User: The target is Type I-B CRISPR-associated protein Cas5.

Target sequence: MHVLKVVAEGLTTSFRYPHFMQQVHPSFPMPPPATLYGHLCSALGEWFDPAGVKVAYQFTYQGKARDLEHIVLAEPAGGKLGETRLPKVLEGNINPFEREIFFQPRLTLYVNRPEWAAMFRSPRYAVVLGRSQDLFTYTSVEVIQLERSERAYFGYTLLPYEMALQARRGMTVLMPRFLDYHRNRYPTFRRYFVVQEPVVLPPEEGPHFADTRHGSFWVDPTAPFYQGTPLGLMFLSFVGEED

Starting minibinder: GKYVVDLDKFSPVQLELKNGIDIVVDYDEDTKEYNIYIIDADDKQEHISLKDLDNKKLNEIVDKYQ

The predicted pose of the binder on its target:
């Protein structure tokens, strides 16, 4: 499969929820798919139909600052709630909002649109990712041939939630998959699995994971190897069902 | 228990329920409404829009999805 591979590098960035609110702005640990759609539109200089467009990406950085804004689950002042038979909502989790600022961020982005390469070599607007004030530069724009492999590593990437049990090392994050600009940026959320440190799949123990449609992984043979395995790519869609 | 959130300071807020449902509360400054997104365990999504939201109302909404 031929794909567009671009590398974008900047000085700083942060990934925020849609509809910026209040003085406190939570951020995501890596760019959500909705952010990548906006990035692609900016690079092309136009809106495009997201149907059939698929992306896989790595996001890395040289440094990270975390500014934790905790949502405190607390009893009212005075220490007592009224006597209610509320469900055990206390067993529900309130995730602290992490305000992460990334230093020297690098996005390695793969798109199933190799014909877009010329547009990425001459982007219509200043290249940004995350915050509009944080400029990036495309340091590489290539069309490459992906290969299939029965083993691959995944790191600094976003996987479908269904892969969480096999990957074992990462975190589940609810992210905006797509924003509908015709409906006041109406977000469609989906659960994803964020992998930071590289993991080789399938795992040595337990059921073999293979891409159930292909029995193997798409890999970038030009990327650095990890423990003798090529870099795996899990392509994500903006709309519709994931294949 | 109950969720106690400073909705004037924190937006969006994400609540993860034990039954696999997530609730996202987000205030839209343009419409001046709270948008509440309920995402079930299968990624199916519902939306509630309210002009006013406090912790009492938030917990009433949470109780409907327990």
């Amino acid at each position: 499969m031929h794909v567009l591979k671009v590398v974008a590098e900047g000085l700083t960035t942060s990934f925020r929820y849609p509809h910026f609110m209040q003085q406190v702005h939570p951020s995501f640990p890596m760019p959500p798919p909705a952010t990548l759609y906006g990035h692609l539109c900016s690079a092309l200089g136009e809106w495009f139909d997201p149907a059939g467009v698929k992306v896989a990406y790595q996001f890395t950085y040289q440094g990270k600052a975390r500014d934790l804004e905790h949502i405190v689950l607390a009893e009212p002042a005075g220490g007592k709630l009224g006597e209610t038979r509320l469900p055990k909502v206390l067993e529900g989790n309130i995730n602290p909002f992490e305000r992460e600022i990334f230093f020297q961020p690098r996005l390695t982005l793969y798109v199933n649109r190799p014909e877009w390469a010329a547009m990425f070599r001459s982007p219509r607007y200043a290249v940004v990712l995350g915050r509009s004030q944080d400029l990036f530069t495309y340091t590489s724009v290539e069309v490459i041939q992906l290969e299939r492999s029965e083993r691959a590593y995944f790191g600094y990437t976003l996987l479908p939630y269904e892969m969480a049990l096999q990957a074992r090392r990462g975190m589940t994050v609810l992210m905006p998959r797509f924003l509908d600009y015709h409906r006041n940026r109406y977000p469609t959320f989906r659960r994803y699995f964020v992998v930071q440190e590289p993991v080789v799949l399938p795992p040595e123990e337990g059921p073999h994971f293979a891409d159930t449609r292909h029995g193997s992984f798409w890999v970038d043979p030009t990327a650095p190897f990890y423990q003798g395995t090529p870099l795996g790519l899990m392509f994500l869609s903006f709309v519709g069902e994931e294949d | 228990g109950k969720y106690v959130v400073d909705l004037d300071k924190f937006s969006p807020v994400q609540l993860e329920l034990k039954n696999g449902i997530d609730i996202v509360v987000d205030y839209d400054e343009d419409t001046k409404e709270y948008n509440i997104y309920i995402i079930d365990a299968d990624d199916k999504q519902e939306h509630i829009s309210l002009k006013d939201l406090d912790n009492k109302k938030l917990n009433e909404i949470v109780d409907k999805y327990q």

Advisor: All structures and outcomes here come from a structure prediction model, with no experimental check.

User: What happens when the binder's Asp22 changes to Glu?

Advisor: The mutant ranks lower. Asp22, on the binder's second strand, rests against target Leu174 and forms a salt bridge with Arg191. With Glu, the model cannot place the binder reliably. The charge is the same, so the extra length may be the problem.

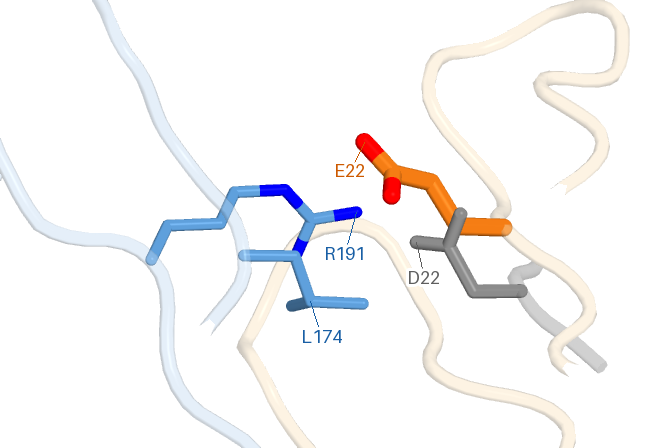
Asp22 to Glu near target Leu174 and Arg191, with the old side chain gray, the new one orange and target residues blue. Only one of the repeated predictions is pictured each time, with dashes for its possible hydrogen bonds; a bond that most other predictions lack is treated as absent in the text.

User: What about Tyr3 to Leu?

Advisor: Computed binding goes down. In the binder's N-terminal loop, Tyr3 lies against target Val89, which the smaller Leu only grazes. The binder also shifts, bringing its Asp43 near target Glu162, where the like charges may repel.

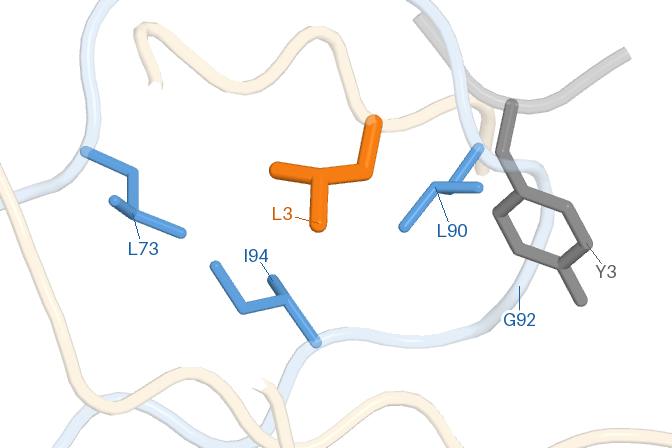
Tyr3 to Leu with target Leu73, Leu90, Gly92 and Ile94, the old binder overlaid on the new pose.

User: And Asp43 to Gln?

Advisor: The predicted effect is positive, making this the best design so far, on which the next mutants build. Asp43, on the fourth strand, forms salt bridges with target Arg190 and Arg191. Gln gives those up but lies against both arginines and hydrogen-bonds to the backbone of Arg191. That fit seems to outweigh the lost charge, even though binder Tyr37 and Gln45 let go of target Tyr186.

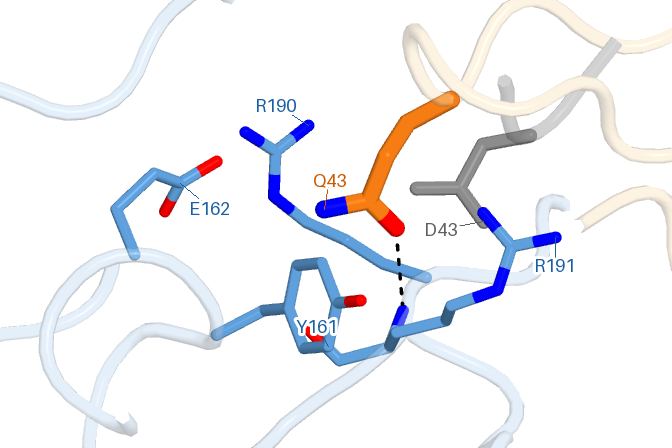
Asp43 to Gln beside target Tyr161, Glu162, Arg190 and Arg191.

User: How does Ile39 to Glu fare?

Advisor: It ranks much lower. Ile39, on the third strand, nestles against target Leu174 and Phe189 while its backbone hydrogen-bonds to Arg191. The mutant has no dependable binding position, probably because a charge is costly to bury in this hydrophobic patch.

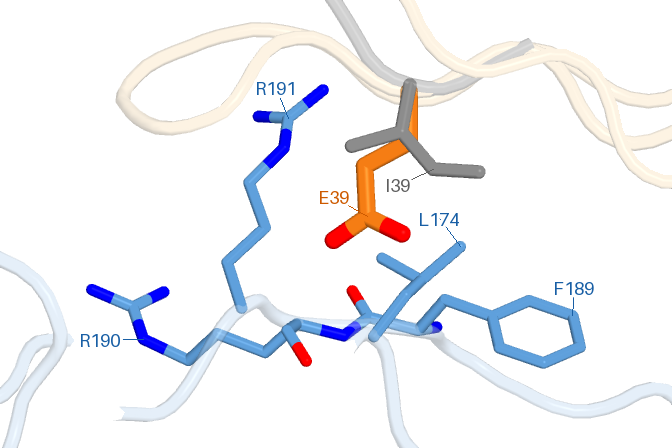
Ile39 to Glu near target Leu174, Phe189 and Arg191, overlaid on the earlier pose.

User: What if Pro12 to Arg is combined with Gln45 to Trp?

Advisor: The pair is predicted to be very harmful. Pro12 sits in a loop against target Tyr17, Pro26 and Phe97, while Gln45, on the fourth strand, hydrogen-bonds to the backbone of target Pro187 and Phe189. The mutant's placement is uncertain. Arg may be too long and polar among those rings, and Trp lacks Gln's amide, but the effects cannot be separated.

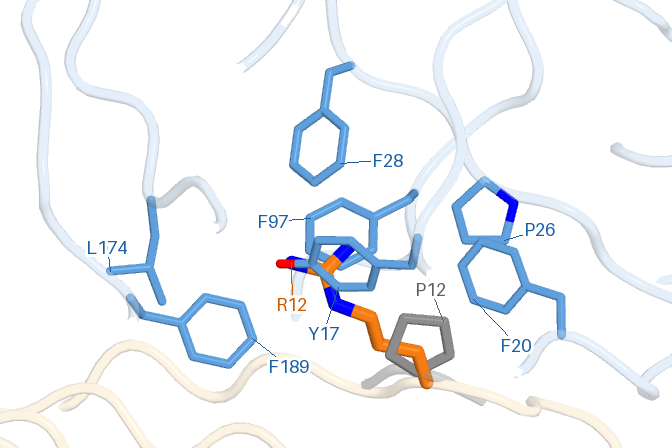
Pro12 to Arg near target Tyr17, Pro26 and Phe97, overlaid on the earlier pose.

User: How about Glu16 to Thr with Gly20 to Trp?

Advisor: Computed binding falls sharply, and no reliable arrangement emerges. Glu16, on the first strand, pairs backbone to backbone with target Asn93 and hydrogen-bonds to Asn95. The backbone of Gly20, on the second, bonds to target Arg191. Trp may crowd that close approach, though Thr could also be responsible.

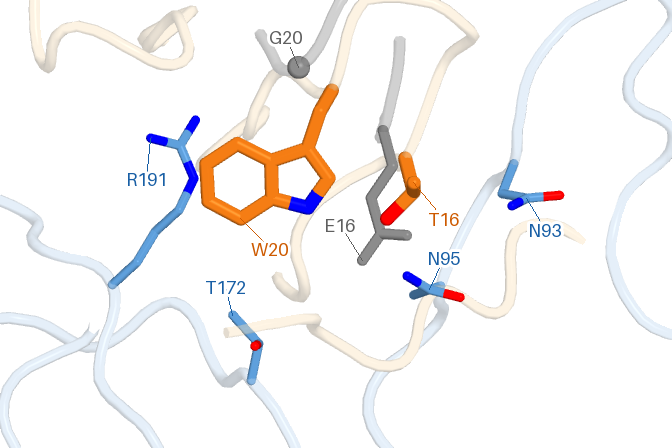
Glu16 to Thr and Gly20 to Trp with target Asn93, Asn95 and Arg191, overlaid on the earlier pose.

User: What does Asp6 to Leu do?

Advisor: It is inferior by the score. Loop residue Asp6 has no consistent partner, whereas Leu meets target Leu73 through both side chain and backbone. However, the binder moves, with its Tyr3 leaving target Gly92 and its Val5 leaving Ile94. Those losses may outweigh the gains, which include renewed contact with target Tyr186.

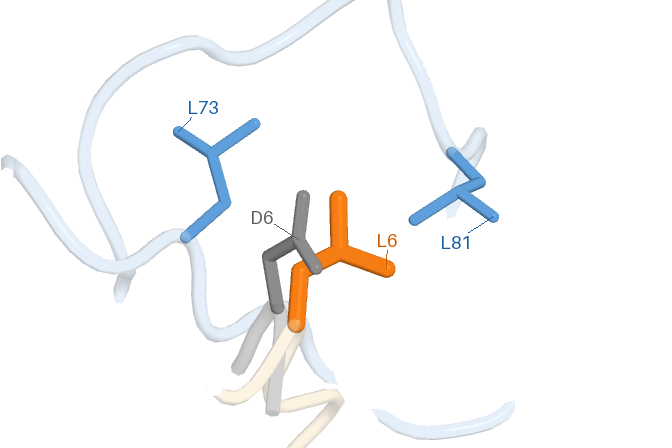
Asp6 to Leu near target Leu73 and Leu81, the old binder overlaid on the new pose.

User: And Asp22 to Glu together with Asp26 to Lys?

Advisor: This mutant ranks far lower. Glu22 keeps the contacts with target Leu174 and Arg191. Further along the strand, Asp26 only brushes target His19, while Lys reaches Phe20. But the binder shifts, its Val5 and Leu15 leave target Ile94, and its Gln14 loses backbone pairing with Asn95. A longer residue 22 might displace the binder, although Lys may contribute.

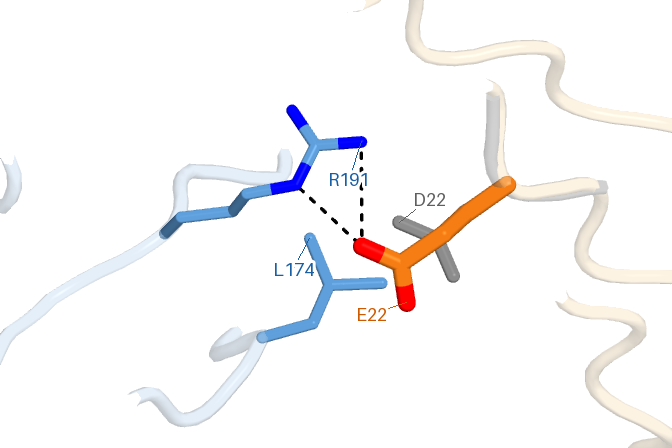
Asp22 to Glu with target Leu174 and Arg191, the old binder overlaid on the new pose.

User: What about Gln45 to Lys?

Advisor: The predicted effect is strongly negative, and the model finds no convincing placement. Gln's amide can both donate and accept hydrogen bonds along the target backbone at Pro187 and Phe189. Lys can only donate, and it brings positive charge toward target Arg190, so it is probably a poor match.

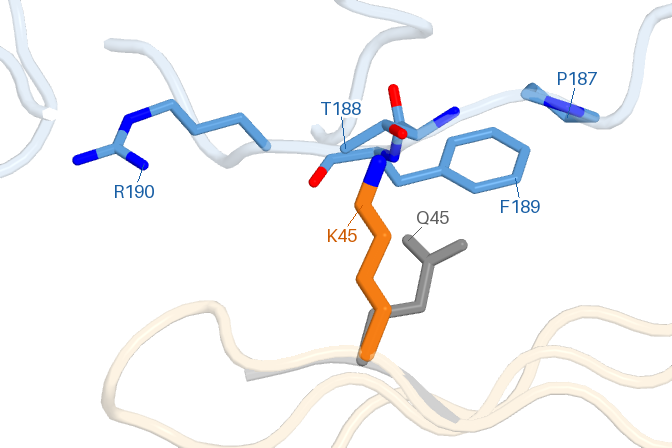
Gln45 to Lys beside target Pro187, Thr188, Phe189 and Arg190, overlaid on the earlier pose.

User: How do Ile21 to Gln and Tyr37 to Phe do together?

Advisor: Computed binding goes down. Residue 21, on the second strand, hardly reaches target Arg191 in either form. On the third strand, Phe37 keeps Tyr's contacts with target Pro187 and Phe189 and adds Phe20 and Tyr186. The contacts do not explain the decline.

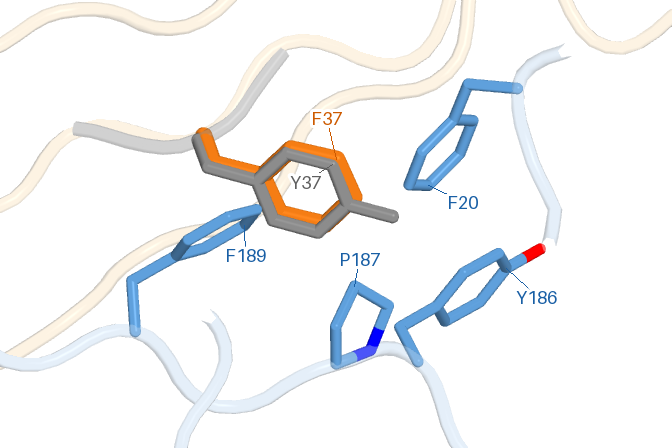
Tyr37 to Phe among target Phe20, Tyr186, Pro187 and Phe189.

User: And Ile39 to Met?

Advisor: It ranks lower. Met preserves the contacts with target Leu174, Phe189 and Arg191. Elsewhere, binder Val4 meets target Glu75 while Val5 leaves Ile94. Since Glu fares much worse here, hydrophobicity seems important, and branched Ile may fit more snugly than flexible Met.

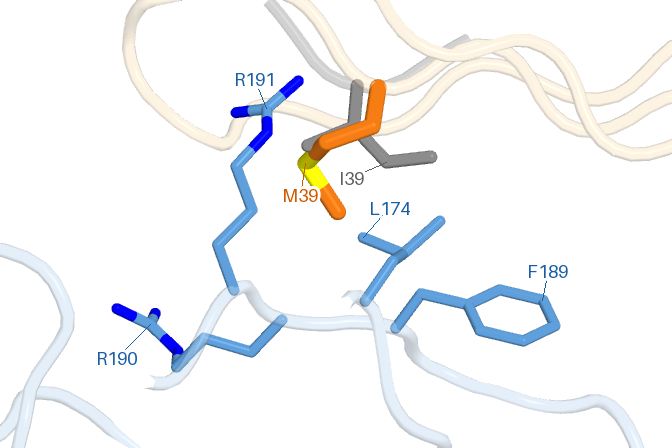
Ile39 to Met beside target Leu174, Phe189, Arg190 and Arg191.

User: What happens with Gly1 to Ser?

Advisor: It is predicted to be harmless but no improvement, so Gly stays. The terminal backbone hydrogen bond to target Glu91 disappears, and the binder shifts. Its Tyr3 trades target Gly92 for Leu90, while its Gln14 and Leu15 lose Asn95 and Ile94. These contacts appear individually dispensable.

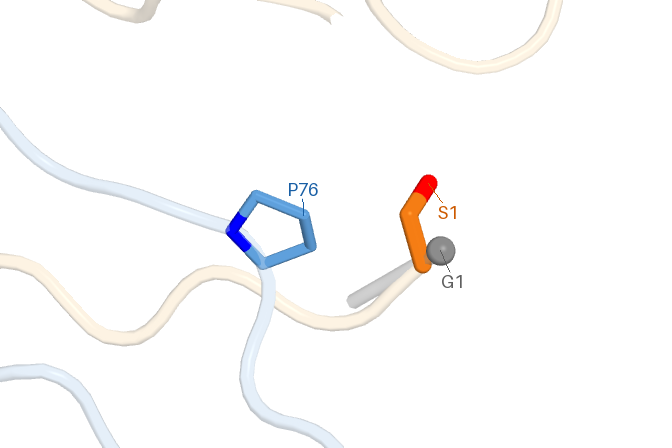
Gly1 to Ser near target Pro76, the old binder overlaid on the new pose.

User: And Gly1 to Ser plus Pro12 to Ala?

Advisor: The combination is inferior by the score. Ser1 only skims target Glu91, and the binder moves. Ala12 touches target Phe20 instead of Tyr17, Pro26 and Phe97. As Ser1 alone makes little difference, losing the rigid proline ring is the likely cause.

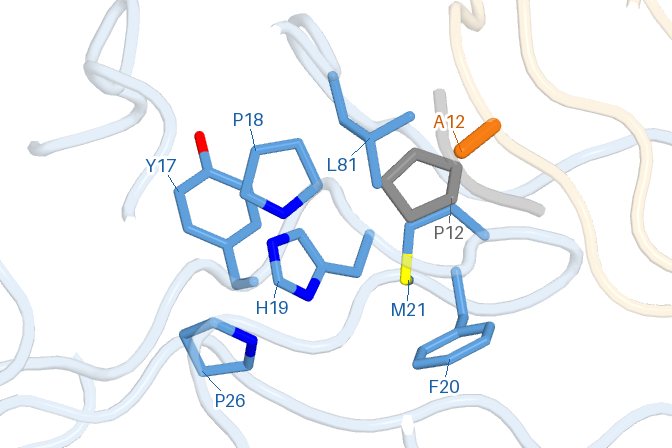
Pro12 to Ala near target Tyr17, Phe20 and Pro26.

User: What about Ile21 to His with Asp22 to Gln?

Advisor: Computed binding drops steeply. His21, like Ile, scarcely meets target Arg191. Gln22 still touches target Leu174 but replaces the Arg191 salt bridge with a neutral hydrogen bond. The binder shifts, losing contacts with target Ile94 and Asn95. This fits a preference for short, charged Asp, though His21 may share responsibility.

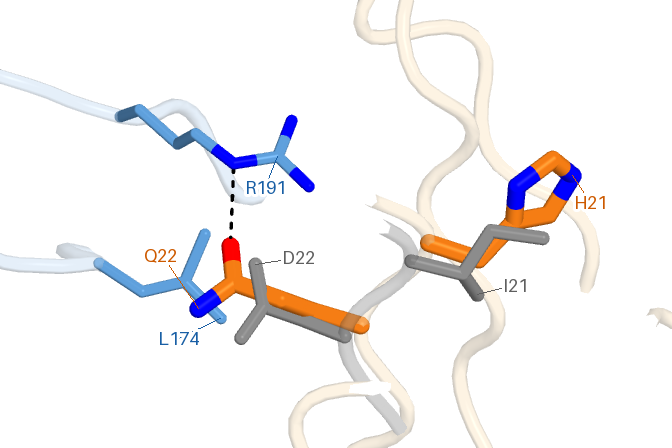
Asp22 to Gln and Ile21 to His with target Leu174 and Arg191.

User: How about Glu16 to Ser with Asp26 to Met?

Advisor: The pair is predicted to be helpful and becomes the best design so far. Ser16 retains the hydrogen bonds to target Asn93 and Asn95. Met26 lies against target Tyr17 and His19, where Asp made only glancing contact with His19. Binder Tyr37 and Gln45 regain target Tyr186, though Val5 leaves Ile94. Methionine plausibly suits those aromatic rings, but neither mutation is tested alone.

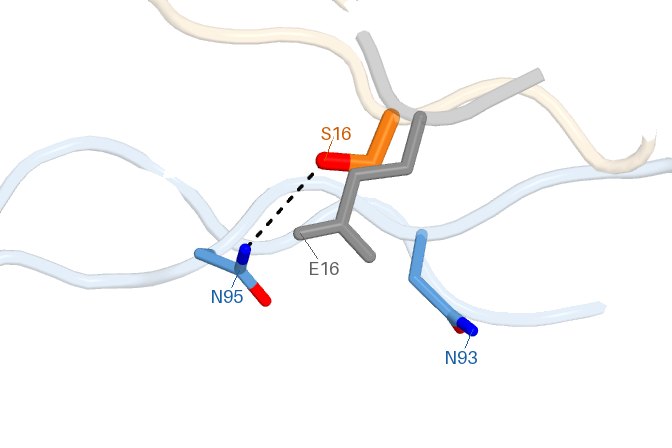
Glu16 to Ser beside target Asn93 and Asn95.

User: Which design is best overall, and what does this target want?

Advisor: The best carries Asp43 to Gln, Glu16 to Ser and Asp26 to Met. It ranks far higher than the start, with a confidently predicted interface.

Final sequence: GKYVVDLDKFSPVQLSLKNGIDIVVMYDEDTKEYNIYIIDADQKQEHISLKDLDNKKLNEIVDKYQ

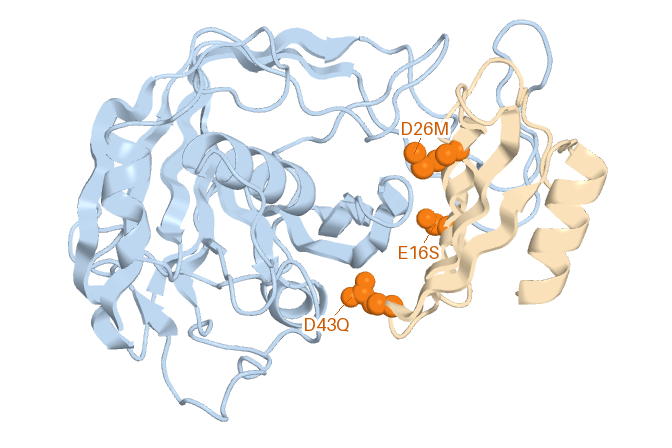
The final complex, with the target pale blue, the binder pale orange and side chains that differ from the start as orange spheres.

The predictions favor hydrophobic side chains on the target's nonpolar patches: binder Ile39 against Leu174 and Phe189, Pro12 against Tyr17 and Pro26, and Tyr3 by the loop around Val89 to Ile94. Met26 against target Tyr17 and His19 is favored as a pair with Ser16, which keeps the bonds to Asn93 and Asn95.

Along the target strand from Tyr186 to Arg191, they favor well-fitted polar groups: binder Asp22 for the Arg191 salt bridge, and neutral Gln43 and Gln45 for hydrogen bonds to the target backbone. Binder Tyr37 and Gly20 also line this strand, though neither is changed alone.

They argue against charge at binder position 39, Lys at 45, longer residues at 22 and replacing Pro12. An added contact, as with Leu6, need not improve predicted binding when it moves the rest of the binder.